A phenylalanine sat at the heart of the binding site on this target, a HAD family hydrolase from Planctomycetota. Hydrophobic side chains lay to one side of it and a cluster of aspartates to the other.

Target sequence: MNIAFDIDDTITRHPVFFALVSQALVQAGHRVLILTFRDEHYRETTEADLHTWGITYDQLICWSMETCDLADIDTWKAEECRRHGVDVFFEDDPDVLARVDAATVCFMPFGSVSKSQKWNLTTARR

Starting nanobody: QVQLQESGGGLVQPGGSLRLSCAASGTNLEISLNGWYRQAPGKERELVASIGYGGSAKYAESVEGRFTISRDNVKNTLYLQMNSLKPEDTAMYYCRDFGRSSWGQGTQVTVSS

Backbone model:
Amino acid sequence: MNIAFDIDDTITRHPVFFALVSQALVQAGHRVLILTFRDEHYRETTEADLHTWGITYDQLICWSMETCDLADIDTWKAEECRRHGVDVFFEDDPDVLARVDAATVCFMPFGSVSKSQKWNLTTARR
Amino acid sequence: QVQLQESGGGLVQPGGSLRLSCAASGTNLEISLNGWYRQAPGKERELVASIGYGGSAKYAESVEGRFTISRDNVKNTLYLQMNSLKPEDTAMYYCRDFGRSSWGQGTQVTVSS
């Protein structure tokens, strides 16, 4: 399977969990993709952070302003999921997930290492 | 914790100008895509401007030539300069760091004669 993870507010809220899951998935012969709005010019910094968190991945897909119009921003992650045949996508932003094809299994992680942030499932942003 | 605080909205006559600010904490705006959305009553949020690496910016057709997005990486603050304002620009304006799912409270812009 092709499994994609967002970085900010996904991996960064649950780094131990995504380290374990990413390693287990790659060891089981699945493809792990990282799909982020972090800019391509910061690829080396982003890869260093993923290494520090212990994330195992096959491909890092970064944002680039050179390839997108304004309208493309809202659909970019959904289009990348389709282009890469993503079967499962972990993403914290419900506006991103609302654009993803219905065939993709989507997970929106809850909880945080920060005590000041709460999730309310009855009022979760759409 | 990521916080985005919008300010600078207000009531202005058609043809007027406003400058919106978005102070960010708990995130580094420079490393990812940022933008300004607006939401008029009864409408969905729409992305009106984005800014990326090196200050590269893109605009919705409805605001191009009138709005200018900018970012101060030292102050970690996003700006929207709005000129030649029209009644159809009336909306709540929100800044966004696209790596994050949280939204600020927004700042109201009202353009009326």
């Amino acid at each position: 399977m092709n499994i994609a993870f967002d970085i900010d507010d996904t991996i960064t809220r649950h780094p131990v969990f995504f380290a374990l899951v990413s390693q287990a998935l790659v060891q089981a012969g699945h493809r792990v993709l990282i799909l982020t709005f972090r800019d391509e010019h910061y690829r080396e910094t982003t890869e260093a952070d993923l290494h520090t968190w212990g994330i195992t991945y096959d491909q890092l897909i970064c944002w680039s302003m050179e390839t997108c119009d304004l309208a493309d921003i809202d659909t970019w992650k959904a289009e990348e999921c389709r282009r890469h045949g993503v079967d499962v996508f972990f993403e914290d932003d419900p506006d991103v997930l609302a654009r993803v094809d219905a065939a993709t299994v989507c997970f929106m992680p809850f909880g945080s290492v920060s005590k000041s942030q709460k999730w309310n499932l009855t009022t979760a942003r759409r | 914790q990521v916080q985005l605080q919008e300010s600078g909205g207000g009531l202005v006559q058609p043809g007027g100008s406003l400058r919106l600010s978005c102070a960010a904490s708990g995130t580094n705006l420079e490393i990812s895509l940022n933008g300004w959305y607006r939401q008029a009553p009864g409408k969905e949020r729409e992305l009106v401007a984005s800014i990326g690496y090196g200050g590269s910016a893109k605009y919705a057709e409805s605001v191009e030539g009138r709005f200018t997005i900018s970012r101060d990486n030292v102050k970690n603050t996003l700006y929207l300069q709005m000129n030649s304002l029209k009644p159809e620009d009336t909306a709540m304006y929100y800044c966004r760091d696209f790596g994050r799912s949280s939204w600020g409270q927004g700042t109201q812009v009202t353009v009326s004669s």

We judged by computation whether each mutation helped, hurt or made no difference, and the structures were likewise modelled rather than measured. Residues were numbered sequentially along each chain, without an antibody scheme. Each variant was compared with its parent sequence, the best design up to that point.

## Positions 32 and 53

We began with asparagine in place of the binder's Ser32 and aspartate in place of its Tyr53. The serine had grazed the target's Phe37, Arg38 and Asp39, while the tyrosine rested against Asp39, His41 and Tyr42.

The predicted binding call was a large loss. No reliable pose emerged. Crowding at 32 or a negative charge near the target's Asp39 might have been responsible, but we could not separate them.

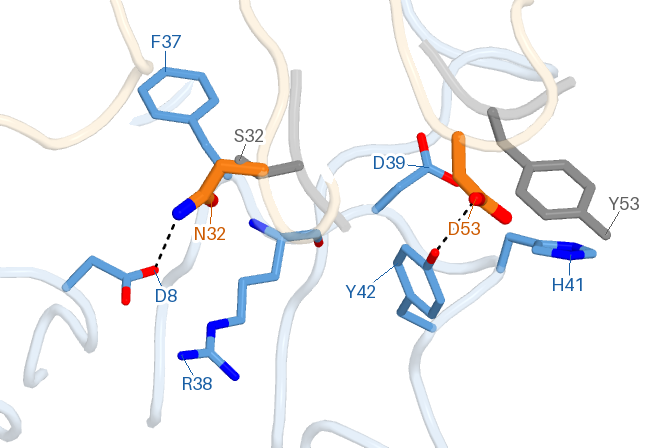
Asparagine in place of Ser32 and aspartate in place of Tyr53 near target Phe37, Asp39 and Tyr42, with old side chains gray, new ones orange and target residues blue. The close-ups each come from a single predicted structure, whose polar contacts are dashed; the text counts only contacts that most of the models share.

## Position 30

Next came aspartate in place of Glu30, a CDR1 residue that both hydrogen bonded to the target's Tyr42 and lay against it.

Here the mutation lowered predicted binding. The hydrogen bond survived but the packing went, probably because aspartate is one carbon shorter.

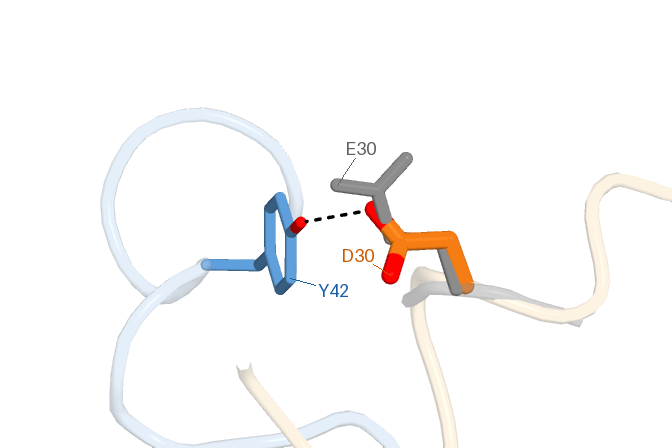
Aspartate in place of Glu30, beside target Tyr42.

## Positions 99 and 101

In CDR3, we had serine in place of Gly99 and tyrosine in place of Ser101. The glycine had only skimmed the target's Phe37 and nearby aspartates. Ser101 had hydrogen bonded to the target's Asp92 and packed against Asp92 and Asp93.

Modelled target engagement improved, and this became the parent sequence. Ser99 settled against the target's Asp8, while Tyr101 gave up a side-chain hydrogen bond but reached Pro94. Either added surface could have helped.

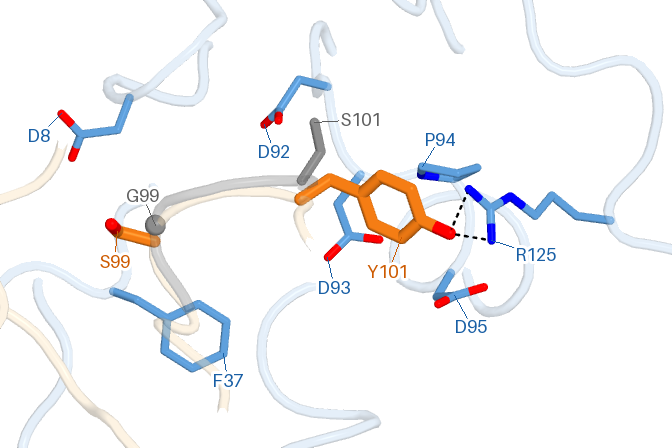
Serine in place of Gly99 and tyrosine in place of Ser101, with target Asp8, Asp92, Asp93 and Pro94.

## Position 100

Then came tyrosine in place of the binder's Arg100, which had formed salt bridges with the target's Asp8 and Asp9.

With tyrosine in the sequence, expected affinity was about unchanged, so arginine stayed. The ring lay against both aspartates and hydrogen bonded to Asp8, apparently making up for the missing charge.

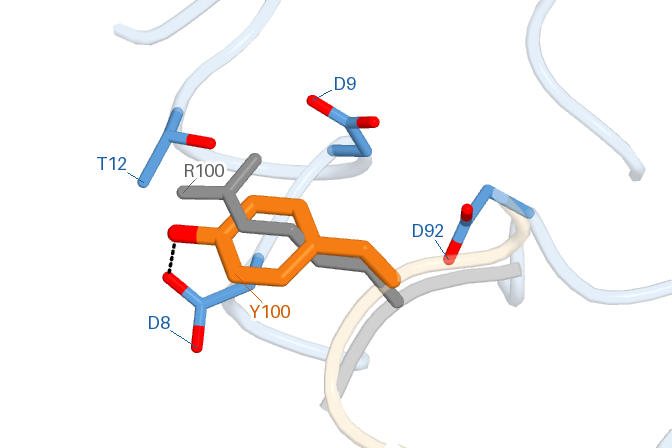
Tyrosine in place of Arg100, beside target Asp8 and Asp9.

## Positions 31 and 53

This variant had tryptophan in place of Ile31 and asparagine in place of Tyr53. Both original residues had touched the target's Tyr42. The isoleucine also met Arg38 and shared a backbone hydrogen bond with Asp39.

The computed verdict was a severely impaired binder. Trp31 kept the backbone bond but traded the target's Arg38 for Thr45, and Asn53 kept the tyrosine's neighbours. Excess bulk at 31 or the loss of the ring at 53 could each have spoiled the fit.

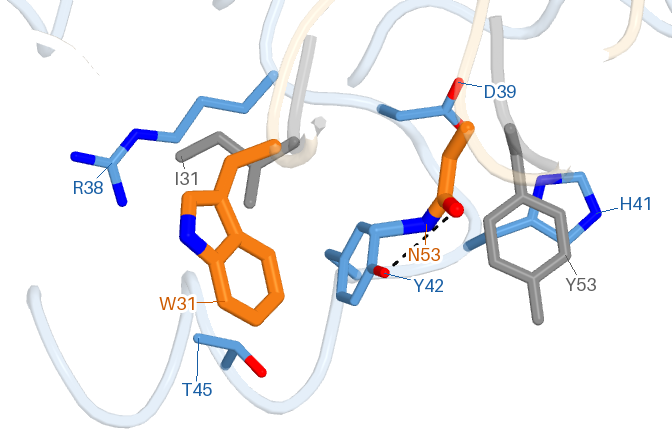
Tryptophan in place of Ile31 and asparagine in place of Tyr53, around target Arg38, Tyr42 and Thr45.

## Positions 98 and 101

Back in CDR3, we had arginine in place of Phe98 and serine in place of Tyr101. The phenylalanine had leaned on the target's Phe37 and Ile73, and the tyrosine on Asp92, Asp93 and Pro94.

The prediction for this pair was a loss of binding. Arg98 gained salt bridges to the target's Asp74 and Asp93, but Ser101 no longer reached Pro94, and the binder's Tyr37 lost its hydrogen bond to Asp74. New charge pairs seemingly could not repay the removal of two aromatic rings.

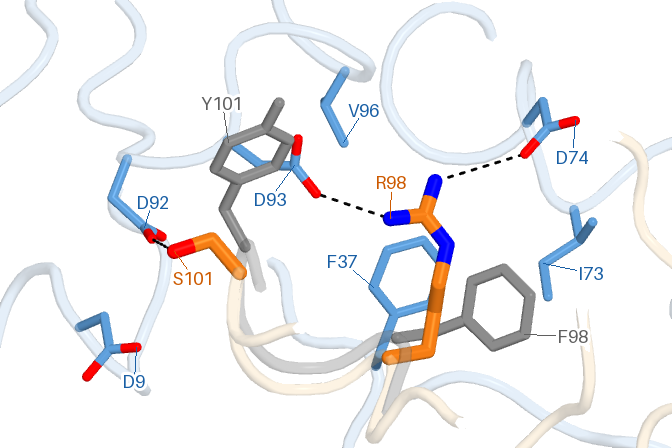
Arginine in place of Phe98 and serine in place of Tyr101, with target Phe37, Ile73, Asp74 and Asp93.

## Position 30 again

Aspartate in place of Glu30 returned on the current parent sequence, where the glutamate still bonded to and packed against the target's Tyr42.

The mutation again lowered modelled binding. This time aspartate hardly reached the tyrosine, reinforcing the idea that length mattered.

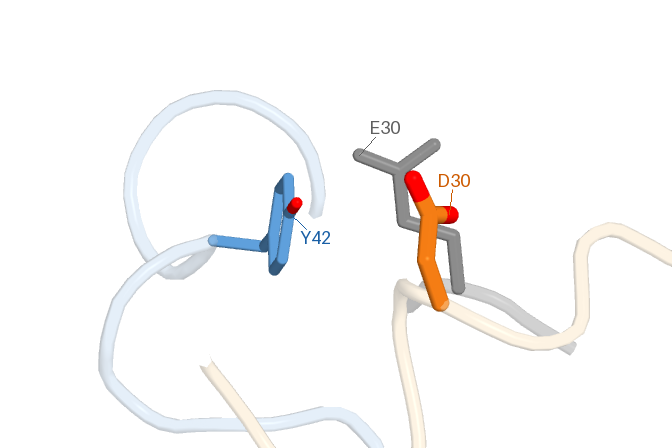
Aspartate in place of Glu30, with target Tyr42.

## Position 57

In CDR2 came proline in place of Ala57, which had only brushed the target's Met65.

Predicted engagement was comparable, and alanine stayed. Proline made no lasting contact, and the binder's Leu33 slipped off Met65, suggesting that these contacts contributed little.

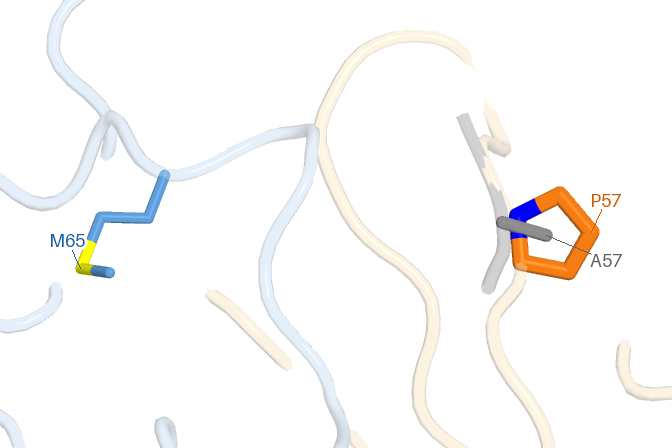
Proline in place of Ala57, near target Met65.

## Position 96

Next was glycine in place of the binder's Arg96, the salt-bridge partner of the target's Asp93.

Once glycine was in, expected affinity was much lower, and the complex could not be placed with confidence. Arginine probably anchored the binder on this acidic patch, although glycine might also have loosened the base of CDR3.

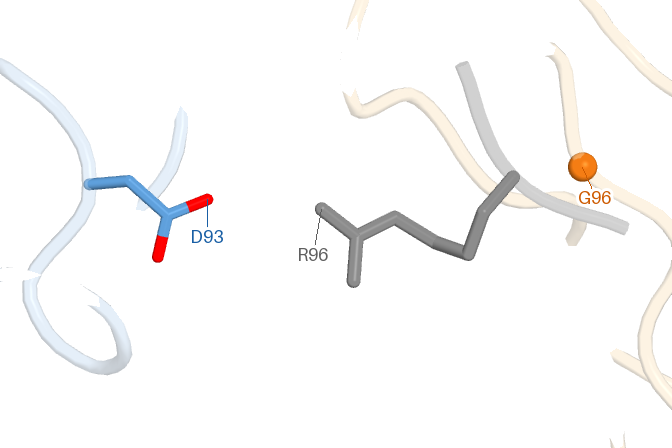
Glycine in place of Arg96, opposite target Asp93.

## Position 33

In CDR1 we had proline in place of Leu33. The leucine had nestled among the target's Phe37, Trp63, Met65 and Ile73, with a backbone hydrogen bond to Phe37.

The verdict was a better predicted binder, and proline entered the parent sequence. It kept the target's Phe37, Trp63 and Ile73 but lost Met65 and the backbone bond. Fewer contacts could not explain a gain; perhaps the compact ring held the loop in a suitable shape.

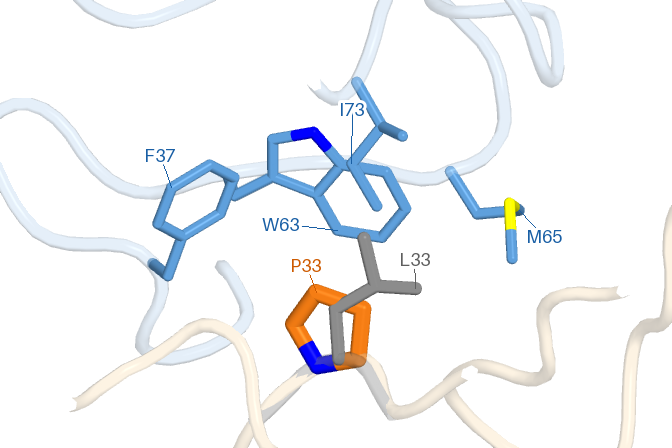
Proline in place of Leu33, among target Phe37, Trp63, Met65 and Ile73.

## Position 99

Then came valine in place of the binder's Ser99, which sat against the target's Asp8.

The computed binding call was a loss. Valine additionally touched the target's Phe37 and Arg38, but the binder's Tyr101 let go of Asp92, and its Lys58 lost a bond to Cys68. A branched, nonpolar group was probably a poor neighbour for the carboxylate of Asp8.

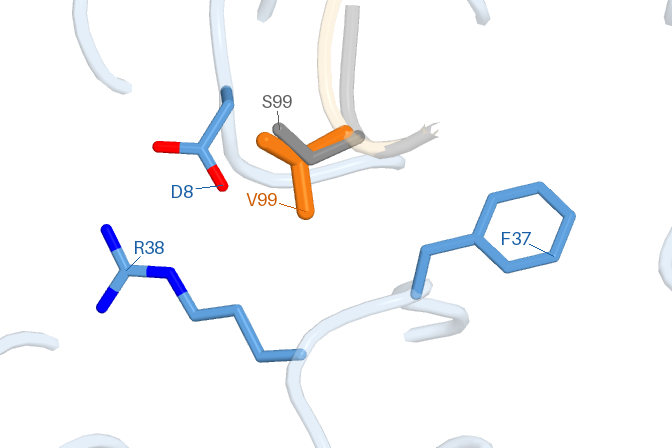
Valine in place of Ser99, with target Asp8, Phe37 and Arg38.

## Position 99 again

We followed with asparagine in place of Ser99, the same neighbour of the target's Asp8.

Here predicted binding rose, and asparagine joined the parent sequence. It hydrogen bonded to the target's Asp8 and packed against Phe37. Elsewhere, the binder's Trp103 gained a bond to Asp95, while its Arg100 lost the Asp8 salt bridge and its Tyr101 left Asp92. Valine had also produced the Phe37 and Asp95 contacts, so the amide's bond to Asp8 was the likelier advantage.

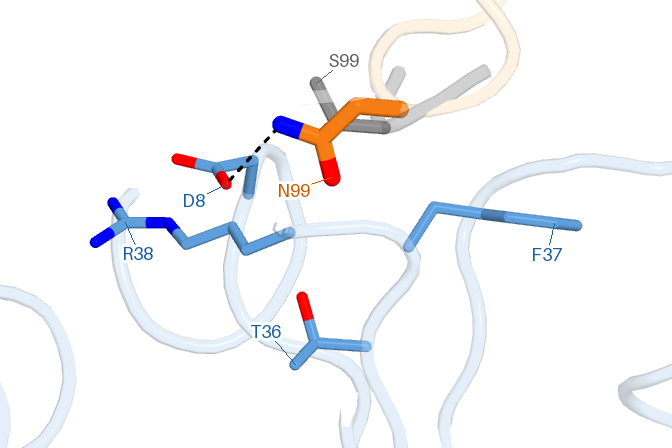
Asparagine in place of Ser99, with target Asp8 and Phe37.

## Position 33 again

This variant had isoleucine in place of Pro33, which lay among the target's Phe37, Trp63 and Ile73.

Modelled engagement was greatly reduced. Isoleucine touched the same residues, though the binder's Lys58 lost a salt bridge to the target's Asp69. With proline preferred over both leucine and isoleucine, shape or rigidity seemed to matter more than hydrophobic bulk.

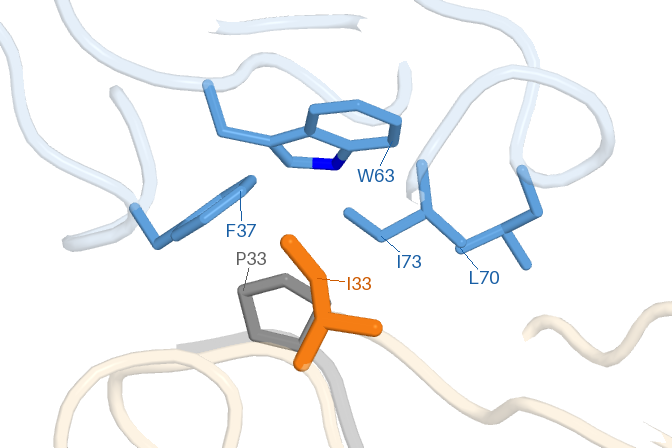
Isoleucine in place of Pro33, among target Phe37, Trp63 and Ile73.

## Positions 51 and 99

Next we had valine in place of Ile51 and histidine in place of Asn99. The isoleucine had scarcely met the target's Met65, whereas the asparagine bonded to Asp8 and touched Phe37.

With both in the sequence, expected affinity was far lower. His99 kept the packing without the hydrogen bond, and Val51 grazed the target's Leu70. The binder's Lys58 also lost its bonds to the target backbone, suggesting a wider shift.

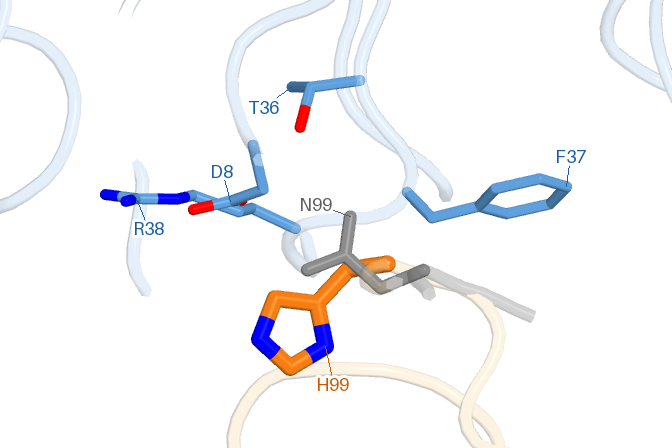
Histidine in place of Asn99, with target Asp8 and Phe37.

## Position 51

Then valine in place of Ile51 came alone, at that marginal contact with the target's Met65.

The computed verdict was an equivalent binder, and isoleucine stayed. Valine brushed Met65 just as lightly. That pointed to histidine as the main problem in the previous pair, perhaps too bulky to bond to the target's Asp8.

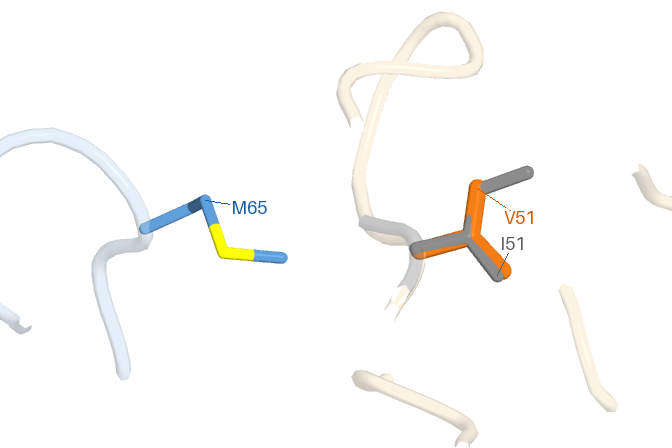
Valine in place of Ile51, near target Met65.

## Positions 33 and 100

Here we had isoleucine in place of Pro33 and asparagine in place of Arg100. Proline had contacted the target's Phe37, Trp63 and Ile73, and arginine had lain against Asp8 and Asp9, forming a salt bridge with the latter.

The predicted call was a large loss. Ile33 kept the same neighbours, while Asn100 merely packed against the target's Asp9. Isoleucine alone had already fared very poorly, so asparagine's share was unclear.

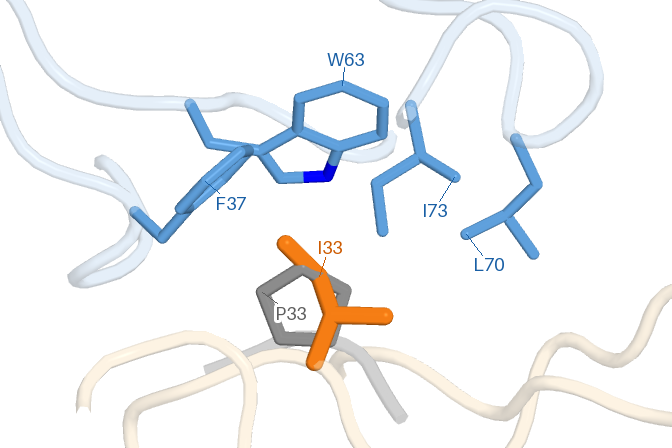
Isoleucine in place of Pro33, with target Phe37, Trp63, Leu70 and Ile73.

## Position 52

In CDR2 came tyrosine in place of Gly52, which had made only slight contact with the target's Met65.

The mutation lowered modelled binding. The ring reached the target's Trp63 and Met65, but the binder's Lys58 and Trp103 lost hydrogen bonds to Met65 and Asp95, respectively. The added bulk may have nudged the binder out of position.

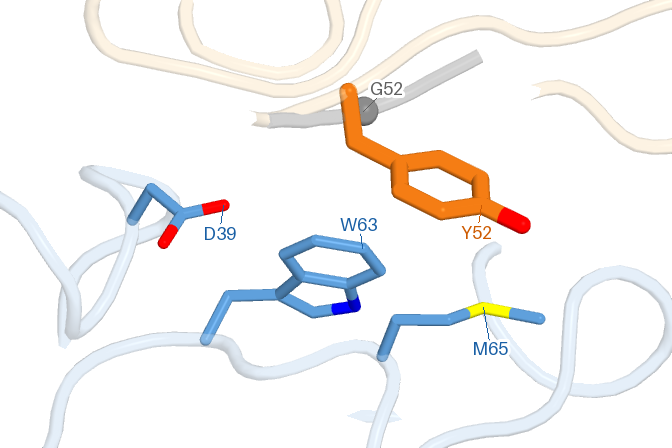
Tyrosine in place of Gly52, beside target Trp63 and Met65.

## Position 32

Then we had valine in place of the binder's Ser32, which lightly touched the target's Phe37, Arg38 and Asp39.

Predicted engagement fell sharply. Valine made little contact itself, yet the binder's Lys58 lost both bonds to the target backbone and its Leu47 left Leu70. The loop may have needed a small residue here, which would also fit the earlier pair containing asparagine.

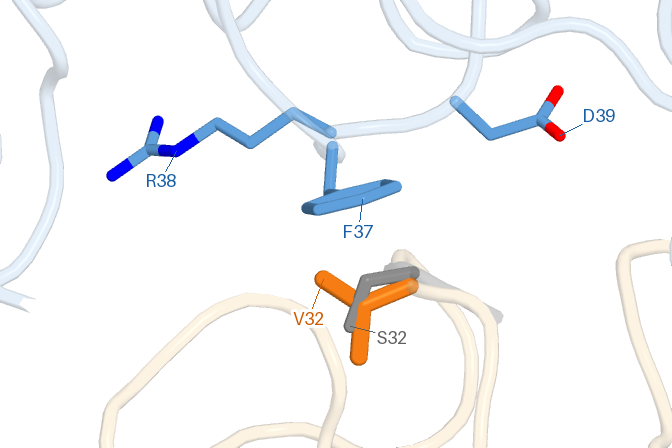
Valine in place of Ser32, near target Phe37, Arg38 and Asp39.

## Position 98

This variant had valine in place of the binder's Phe98, which packed against the target's Phe37 and Ile73.

Once valine was in, expected affinity was much lower. It touched both residues, but the binder's Tyr37 lost its hold on the target's Asp74. The smaller side chain probably underfilled the space that the ring had occupied.

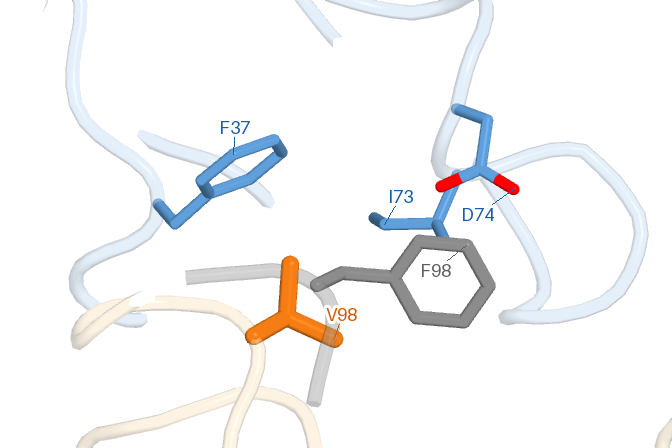
Valine in place of Phe98, with target Phe37, Ile73 and Asp74.

## What the target wanted

The best design overall carried proline in place of Leu33, asparagine in place of Gly99 and tyrosine in place of Ser101. Its predicted binding was far better than at the start, and its interface was modelled with confidence.

Final nanobody: QVQLQESGGGLVQPGGSLRLSCAASGTNLEISPNGWYRQAPGKERELVASIGYGGSAKYAESVEGRFTISRDNVKNTLYLQMNSLKPEDTAMYYCRDFNRYSWGQGTQVTVSS

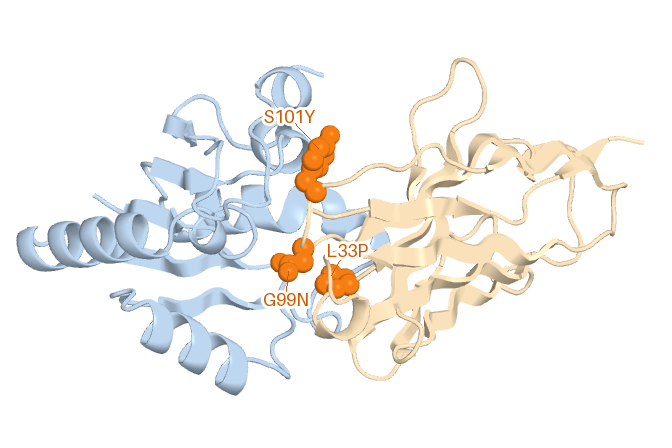
The whole final complex, with the target pale blue, the binder pale orange and side chains that differ from the start as orange spheres.

Around the target's Phe37 and Ile73, the predictions favored a compact proline at binder position 33 and an aromatic ring at 98. Along the acidic patch, they favored Arg96 opposite the target's Asp93 and Asp95, and Asn99 donating a hydrogen bond to Asp8. Position 100 accepted arginine or tyrosine. Tyr101 covered the target's Pro94, although its benefit was never isolated.

At the target's Tyr42, the models preferred the reach of the binder's Glu30, with Ile31 and Tyr53 packed alongside. The binder's Lys58, paired with Asp69, and its Tyr37, bonded to Asp74, completed the other flank, though neither was mutated.

The predictions argued against enlarging the binder's Ser32 or Gly52, shortening Glu30, stripping Arg96 or shrinking Phe98. They also disfavored isoleucine at 33 and valine or histidine at 99. Throughout, they appeared to favor a well-fitted side chain over one that simply touched more of the target.